The target is ribosome-binding factor A from the Parcubacteria group.

Target sequence: MHYRKEKLESLIGQLLSKEIVRTIETPDALITIINVSLDDKLETAKVYVEIFPDSRGKEVKKELKEKARALRHFLVKKINIRKVPDIVFK

Starting binder, a nanobody numbered sequentially along its chain: QVQLQESGGGLVQPGGSLRLSCAASGSTIEGQSVGWYRQAPGKQREPVAISTIFQGPQYAEPVKGRFTISRDNAQNKVYLQMNSLKPEDTAVYYCWLFLRGTPEDSWGQGTQVTVSS

Predicted structure:
Amino acid sequence: MHYRKEKLESLIGQLLSKEIVRTIETPDALITIINVSLDDKLETAKVYVEIFPDSRGKEVKKELKEKARALRHFLVKKINIRKVPDIVFK
Amino acid sequence: QVQLQESGGGLVQPGGSLRLSCAASGSTIEGQSVGWYRQAPGKQREPVAISTIFQGPQYAEPVKGRFTISRDNAQNKVYLQMNSLKPEDTAVYYCWLFLRGTPEDSWGQGTQVTVSS
Repeated sequence: MHYRKEKLESLIGQLLSKEIVRTIETPDALITIINVSLDDKLETAKVYVEIFPDSRGKEVKKELKEKARALRHFLVKKINIRKVPDIVFK
Repeated sequence: QVQLQESGGGLVQPGGSLRLSCAASGSTIEGQSVGWYRQAPGKQREPVAISTIFQGPQYAEPVKGRFTISRDNAQNKVYLQMNSLKPEDTAVYYCWLFLRGTPEDSWGQGTQVTVSS
């Protein structure tokens, strides 16, 4: 299965939005993916997030960064392509 | 170059309502992340409501059930319906857009909302 850059960005955003809710334990915070940006080689996806409330932003973003490999593994199982991009939270 | 212009702010009594509008030019809002932030005097700018294509509208806890973000893709506008307004909602409200697939965001100049008796 082959994706254009835009479709892959959208798919990553949709899948991660759902998986983060299921697996990241943040009872007093909301994590919103606001943008996904792939590089031209489709090797790295920058995932931009906004955290509600702002006071939880640093803590929650740290947890997301620690979970990035696990979230990429989830994408490998869900996206039928040869190379799923590395995930970098911004 | 994306430009955002807010309108609809003003002075309102507690319990009142206002509808903020944001007109976008230089890009369509369809397929983009859009939202509203606010900044009260002496405080940091904070997110209020964000609408993305990845998930439904998300709201800061103090405004849930009282504020509603919406879009009109045909007119290229974003709205914030603010009901049951409280003095703590007093702030400059900013329209915000994040361009899909880029590290770029855009901000409006802001519109003052004052909730006072």

All structures and binding effects described here are computed predictions, and none has been measured.

Does S33->V, in the binder's CDR1, strengthen or weaken the predicted complex? It weakens it greatly. The serine lies against target I34 and hydrogen-bonds to its backbone. Valine keeps the touch but has no hydroxyl for the bond, and binder T52 also loses contact with I34. A small polar side chain seems to suit this strand backbone better.

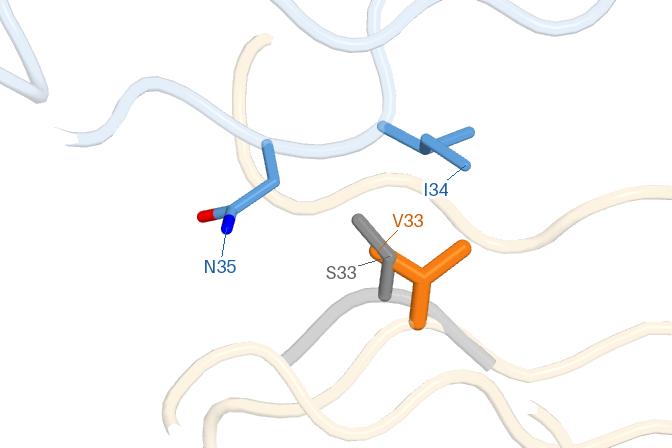
S33->V near target I34 and N35, with the old side chain gray, the new one orange and target residues blue. In every panel, a dashed line is a polar contact in that particular model; the text goes by what most predictions agree on, which may be fewer bonds.

Is S33->H/F54->W likely to improve, impair or maintain binding? Likely to impair it severely. Histidine preserves the bond to target I34. In CDR2, F54 nestles between a target helix (S10, G13) and strand (I33, N35, V36); tryptophan adds a bond to the S10 backbone but leaves V36. The binder shifts and loses packing against target E50, suggesting that the larger rings together fit poorly.

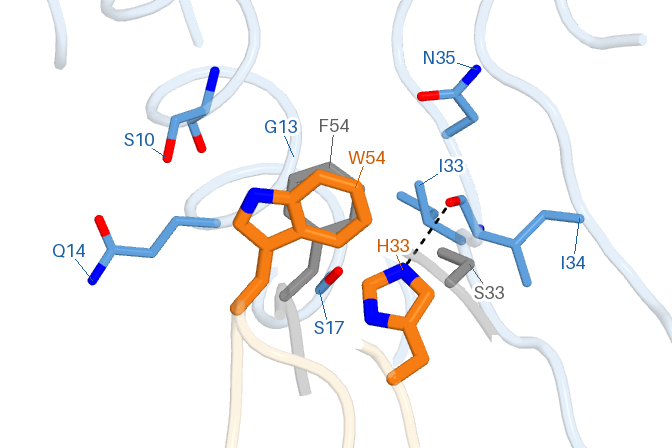
S33->H/F54->W among target S10, G13, Q14 and I33 to N35.

Is predicted binding lower or higher after S33->Y/L99->I? Much lower. The variant has no reliable placement on the target, so its contacts cannot be read. Tyrosine may be too bulky for the serine's spot beside target I34, but the change at CDR3 position 99, whose backbone bonded to target N35, could also contribute.

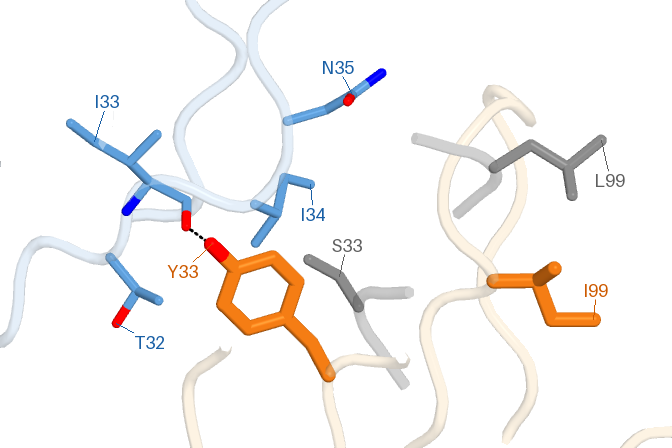
S33->Y/L99->I beside target T32 to N35.

Does predicted binding survive F98->L intact? Yes, it is about the same. This CDR3 phenylalanine rests against target I34, N35 and Y48. Leucine gives up Y48 but still covers the other two, so an aromatic ring appears dispensable here. With no clear gain, the parent sequence keeps F98.

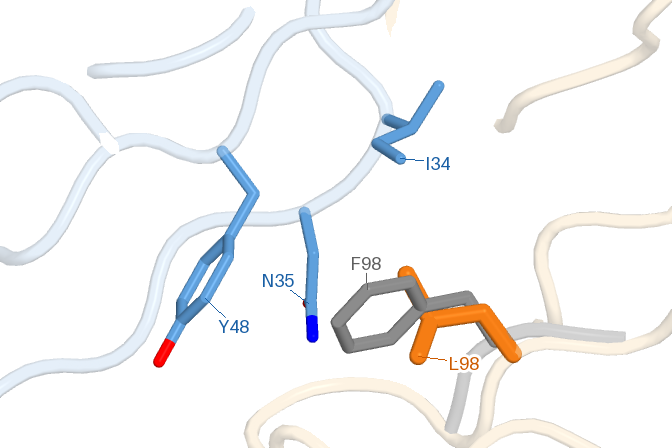
F98->L with target I34, N35 and Y48.

Does T52->D, in CDR2, weaken or strengthen modelled binding? It weakens it sharply, leaving no dependable arrangement of the complex. Threonine sits against the hydrophobic side chain of target I34. Aspartate brings a charge to that spot, and the cost of stripping away its water is a plausible cause.

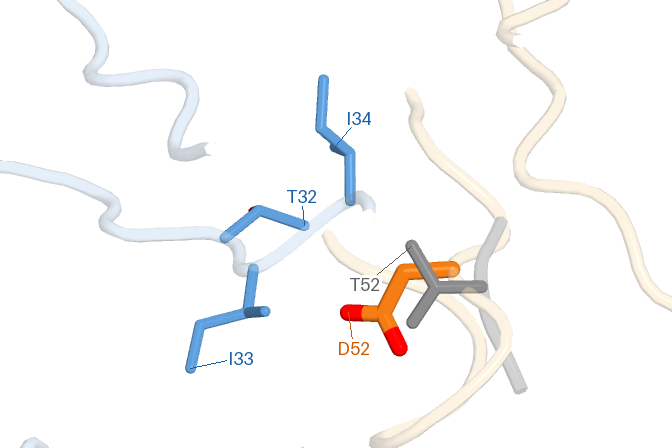
T52->D next to target T32, I33 and I34.

Would swapping the parent sequence for Q58->N/P103->N improve our hit? Yes, a predicted improvement, and both replacements are carried forward. In CDR2, Q58 merely leaned on target T32, whereas the shorter asparagine hydrogen-bonds to it and touches L30. In CDR3, P103 grazed target Y48, whereas asparagine bonds to both Y48 and N35. The loop also rearranges its hold, with binder R100 bonding to N35 in place of L99 and G101. Better polar pairing probably helps, though neither replacement is tested alone.

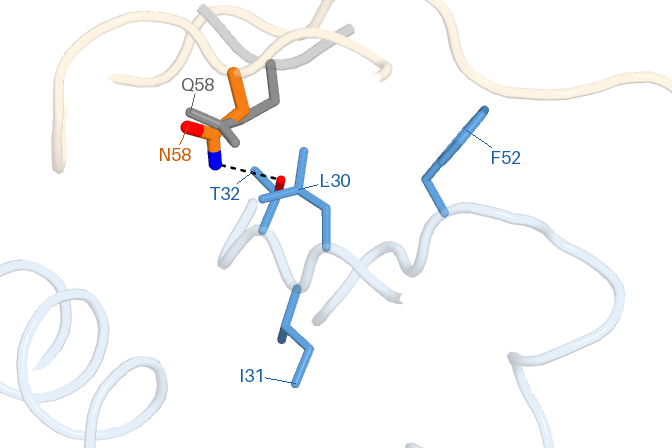
Q58->N with target L30, I31, T32 and F52.

Does S33->R/F54->Y strengthen or weaken the predicted complex? It weakens it. Arginine keeps the bond to target I34 and adds one to N35, while tyrosine bonds to the V36 backbone. Meanwhile, binder R100 withdraws its side chain from N35 and forms a salt bridge with target E6. The new polar contacts may not repay that disturbance.

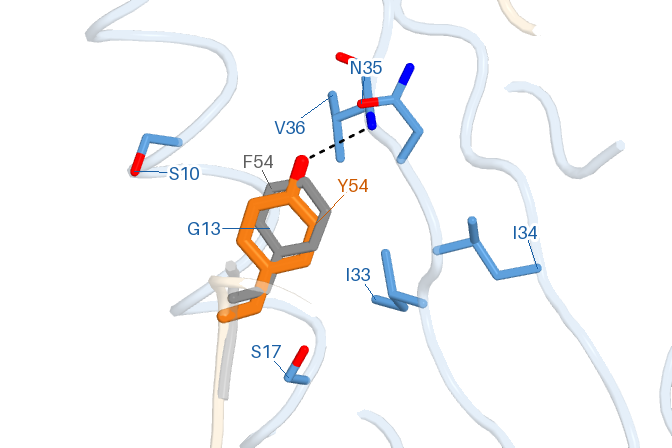
F54->Y among target S10, G13 and I33 to V36.

Should we expect F98->I/N103->R to improve, impair or maintain binding? To impair it badly. Isoleucine, which branches close to the backbone, only brushes target I34 and N35. Arginine stays against target Y48 but loses the asparagine's hydrogen bonds, and binder R100 loses its bonds to N35 too. CDR3 appears to have loosened both its packing and its polar grip.

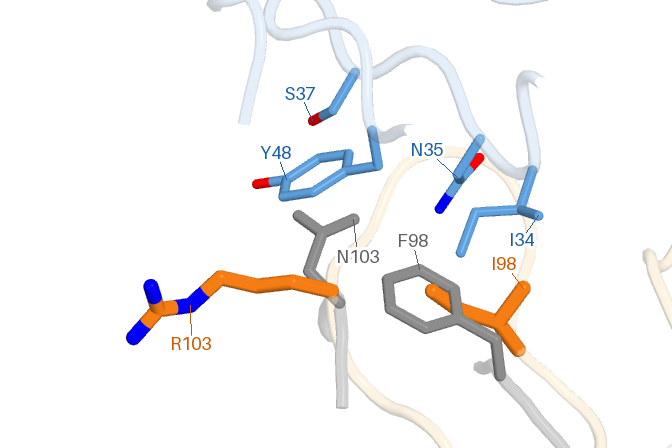
F98->I/N103->R facing target I34, N35, S37 and Y48.

Is modelled binding lower or higher after Q55->S/F98->L? Higher, and this variant becomes the parent sequence. In CDR2, glutamine hydrogen-bonded to S17 on the target helix, which serine hardly reaches. Leucine again holds target I34 and N35 while releasing Y48. These losses do not explain the gain. The earlier neutral result for F98->L points toward S55, but it came from a different parent sequence.

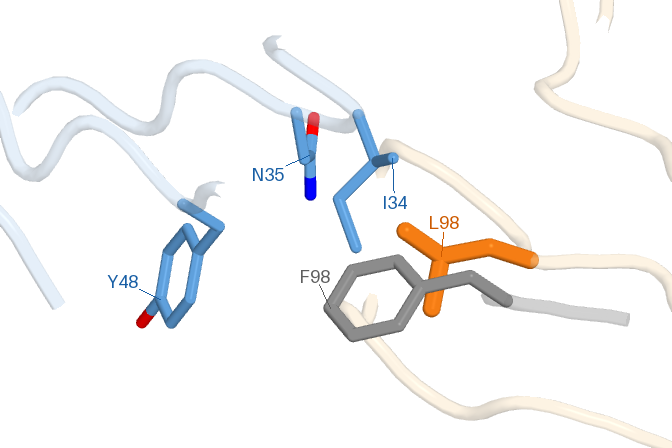
F98->L beside target I34, N35 and Y48.

Does predicted binding come through S55->T/G101->S intact? Yes, essentially unchanged. Threonine, like serine, only skims target S17, and CDR3 position 101 has no lasting target contact with either residue. These modest changes at the margins seem tolerated, but the parent sequence stays as it is.

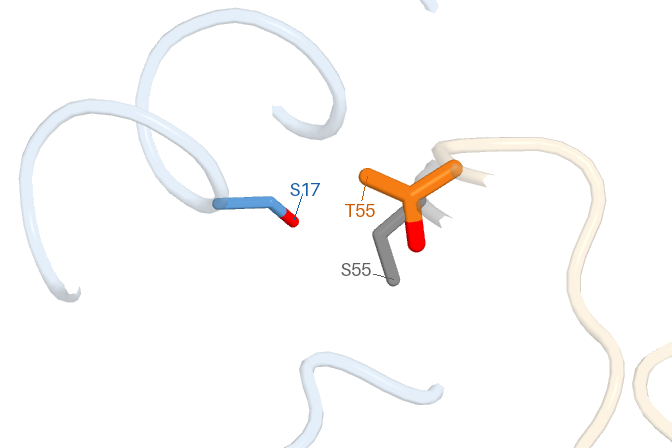
S55->T near target S17.

Does I50->V/Y59->L, both in CDR2, weaken or strengthen expected binding? It weakens it substantially. Binder I50 spans T32, E50 and F52 on the target's sheet, while the shorter valine manages only a faint touch of T32. Y59 had light contact with target L30 and F52, and leucine retains only L30. Lost coverage of the sheet is the likely problem, though the replacements are not separated.

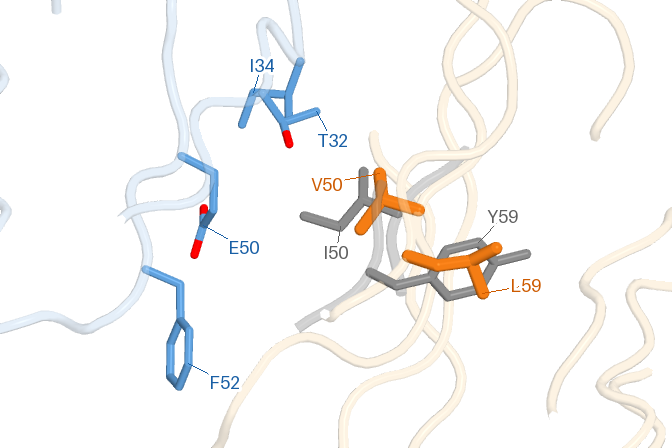
I50->V/Y59->L with target T32, I34, E50 and F52.

Would trading the parent sequence for F54->T/L98->S improve our hit? No, it is a large predicted setback, with no trustworthy binding position. Binder F54 fills the space between target helix and strand, and L98 covers target I34 and N35. Small hydroxyl-bearing side chains would presumably leave both patches underfilled.

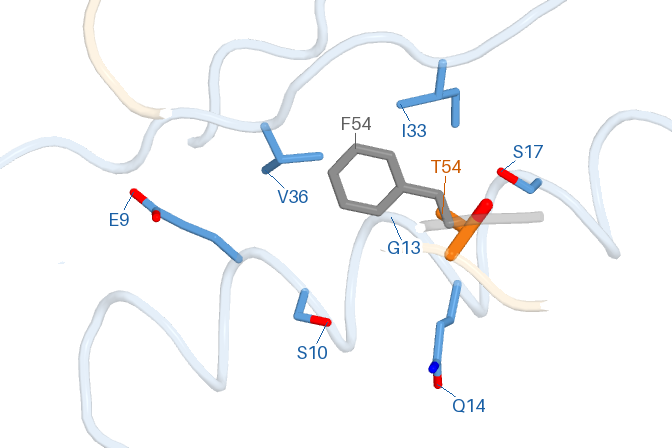
F54->T among target S10, G13, I33 and V36.

Does F54->K/N103->D strengthen or weaken the modelled complex? It weakens it drastically, and the binder finds no convincing placement. Lysine substitutes a flexible, charged chain for the ring beside target G13. Aspartate keeps asparagine's shape but cannot donate a side-chain hydrogen bond to target N35. Either change could be responsible.

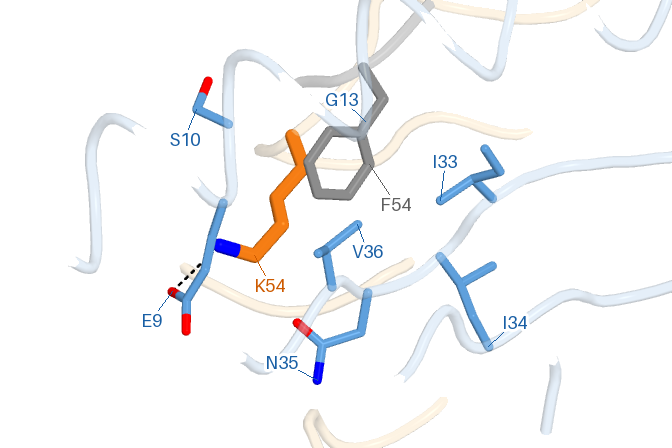
F54->K with target E9, S10, G13 and I33 to V36.

Is F54->L/L99->Y likely to improve, impair or maintain binding? Likely to impair it heavily. Leucine at 54 still reaches target S10, N35 and V36 but loses G13, I33 and I34. Tyrosine at 99 gives up a slight touch of N35, and binder Y37 and I50 part from target E50. Hydrophobicity alone may be insufficient at 54, since a flat ring can lie close to a helix where glycine leaves room.

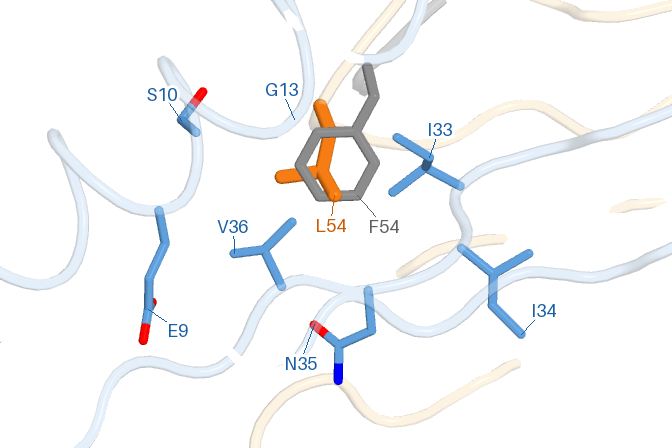
F54->L with target S10, G13 and I33 to V36.

Is predicted binding lower or higher after S33->R/F54->Y, now that the parent sequence carries S55 and L98? Much lower. This pair previously allowed a defined complex, but here it yields no credible one. Enlarging the residues that face target I34 and G13 is unfavorable in both settings, and the size of the penalty seems to depend on the surrounding loops.

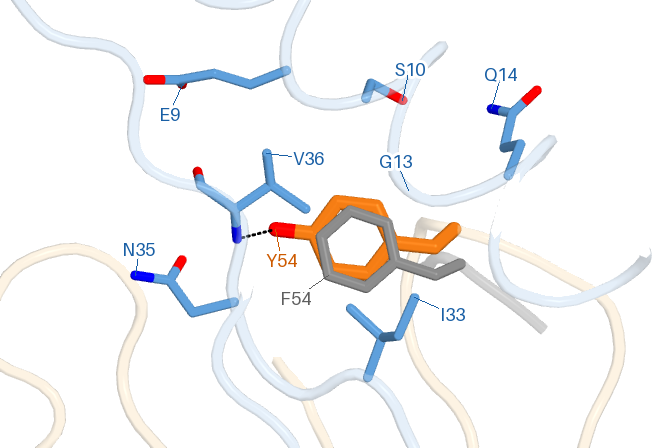
F54->Y near target S10, G13, Q14, I33, N35 and V36.

Does modelled binding survive G56->P intact? Yes, and it improves, so the proline joins the parent sequence. Neither residue makes a persistent target contact at this CDR2 position, so direct interactions do not account for the gain. Proline restricts a backbone that glycine leaves flexible, and it may steady the loop that presents binder F54.

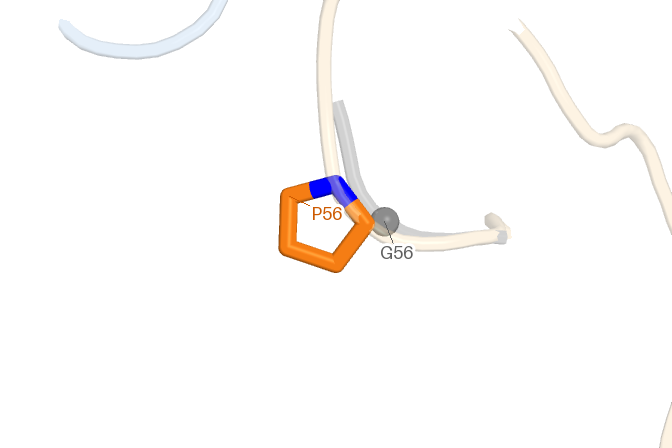
G56->P, with no target residue close enough to be drawn.

Does S55->M/R100->G weaken or strengthen predicted binding? It weakens it considerably. Methionine gains contact with target S17 and K18, but binder I53 loses its backbone bond to target Q14. Glycine keeps the backbone bond from position 100 to target N35 while forfeiting arginine's side-chain bond and packing there. The extra helix contact apparently cannot offset these losses.

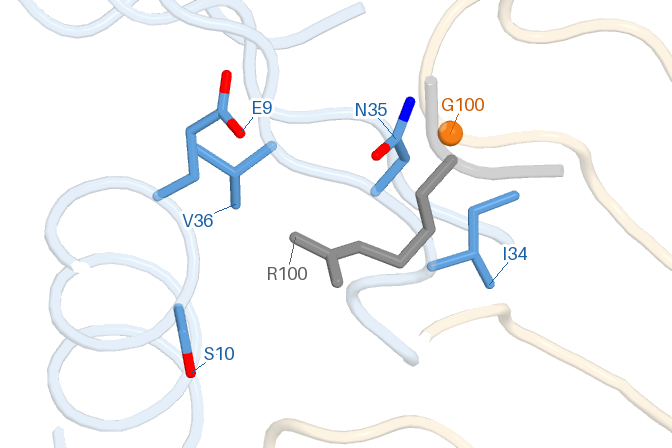
R100->G with target E9, S10, I34, N35 and V36.

Would exchanging the parent sequence for L98->A/N103->Q improve our hit? No, a major predicted setback. Alanine is too short to maintain leucine's contact with target I34 and N35. The longer glutamine bonds to target Y48 instead of N35, and binder R100 also loses much of its hold on N35. As with earlier CDR3 changes, releasing N35 seems costly.

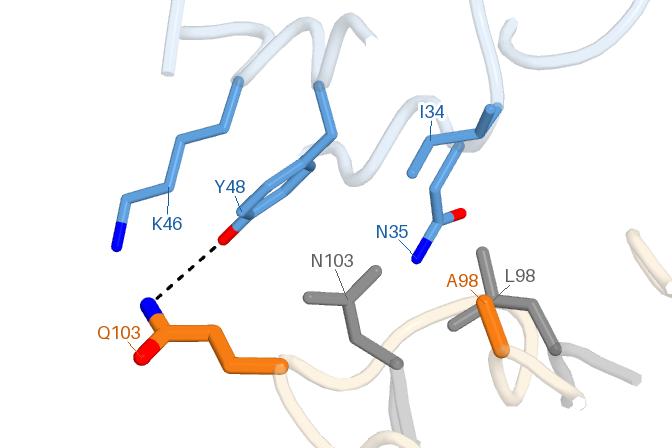
L98->A/N103->Q with target I34, N35, K46 and Y48.

The best design overall carries Q55->S/G56->P/Q58->N/F98->L/P103->N. It is predicted to bind far better than the starting nanobody, with a confidently modelled interface.

Final sequence: QVQLQESGGGLVQPGGSLRLSCAASGSTIEGQSVGWYRQAPGKQREPVAISTIFSPPNYAEPVKGRFTISRDNAQNKVYLQMNSLKPEDTAVYYCWLLLRGTNEDSWGQGTQVTVSS

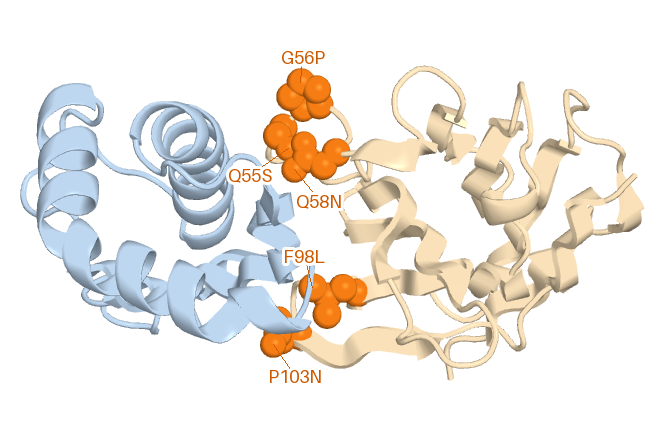
The whole final complex, with the target pale blue, the binder pale orange and side chains that differ from the start shown as orange spheres.

The predictions favor a binder that fits closely along the target strand from L30 to V36. Around target I34, they favor a small serine at binder position 33 to bond with the backbone, an uncharged threonine at 52, and hydrophobic cover from W96 and leucine or phenylalanine at 98. Between that strand and the helix at target S10 and G13, they favor phenylalanine at binder 54. Every variant that changes it fares worse, although each carries a second replacement.

Target N35 and T32 are best served in these models by well-placed polar partners: binder R100 and N103 for the former, and N58 for the latter. Binder I50 covers target T32 and E50, while framework residues Y37, E46 and P47 lie against target E50 and F52. Within CDR2, a small residue at 55 and proline at 56 are favored despite making little or no contact.

The predictions argue against valine or bulky residues at binder 33, a negative charge at 52, and shortened side chains at 50 or 100. They also discourage very small residues at 98 and changes at 103 that give up the bond to target N35. A new hydrogen bond or salt bridge is not expected to be enough if it unsettles the fit around target I34 and N35.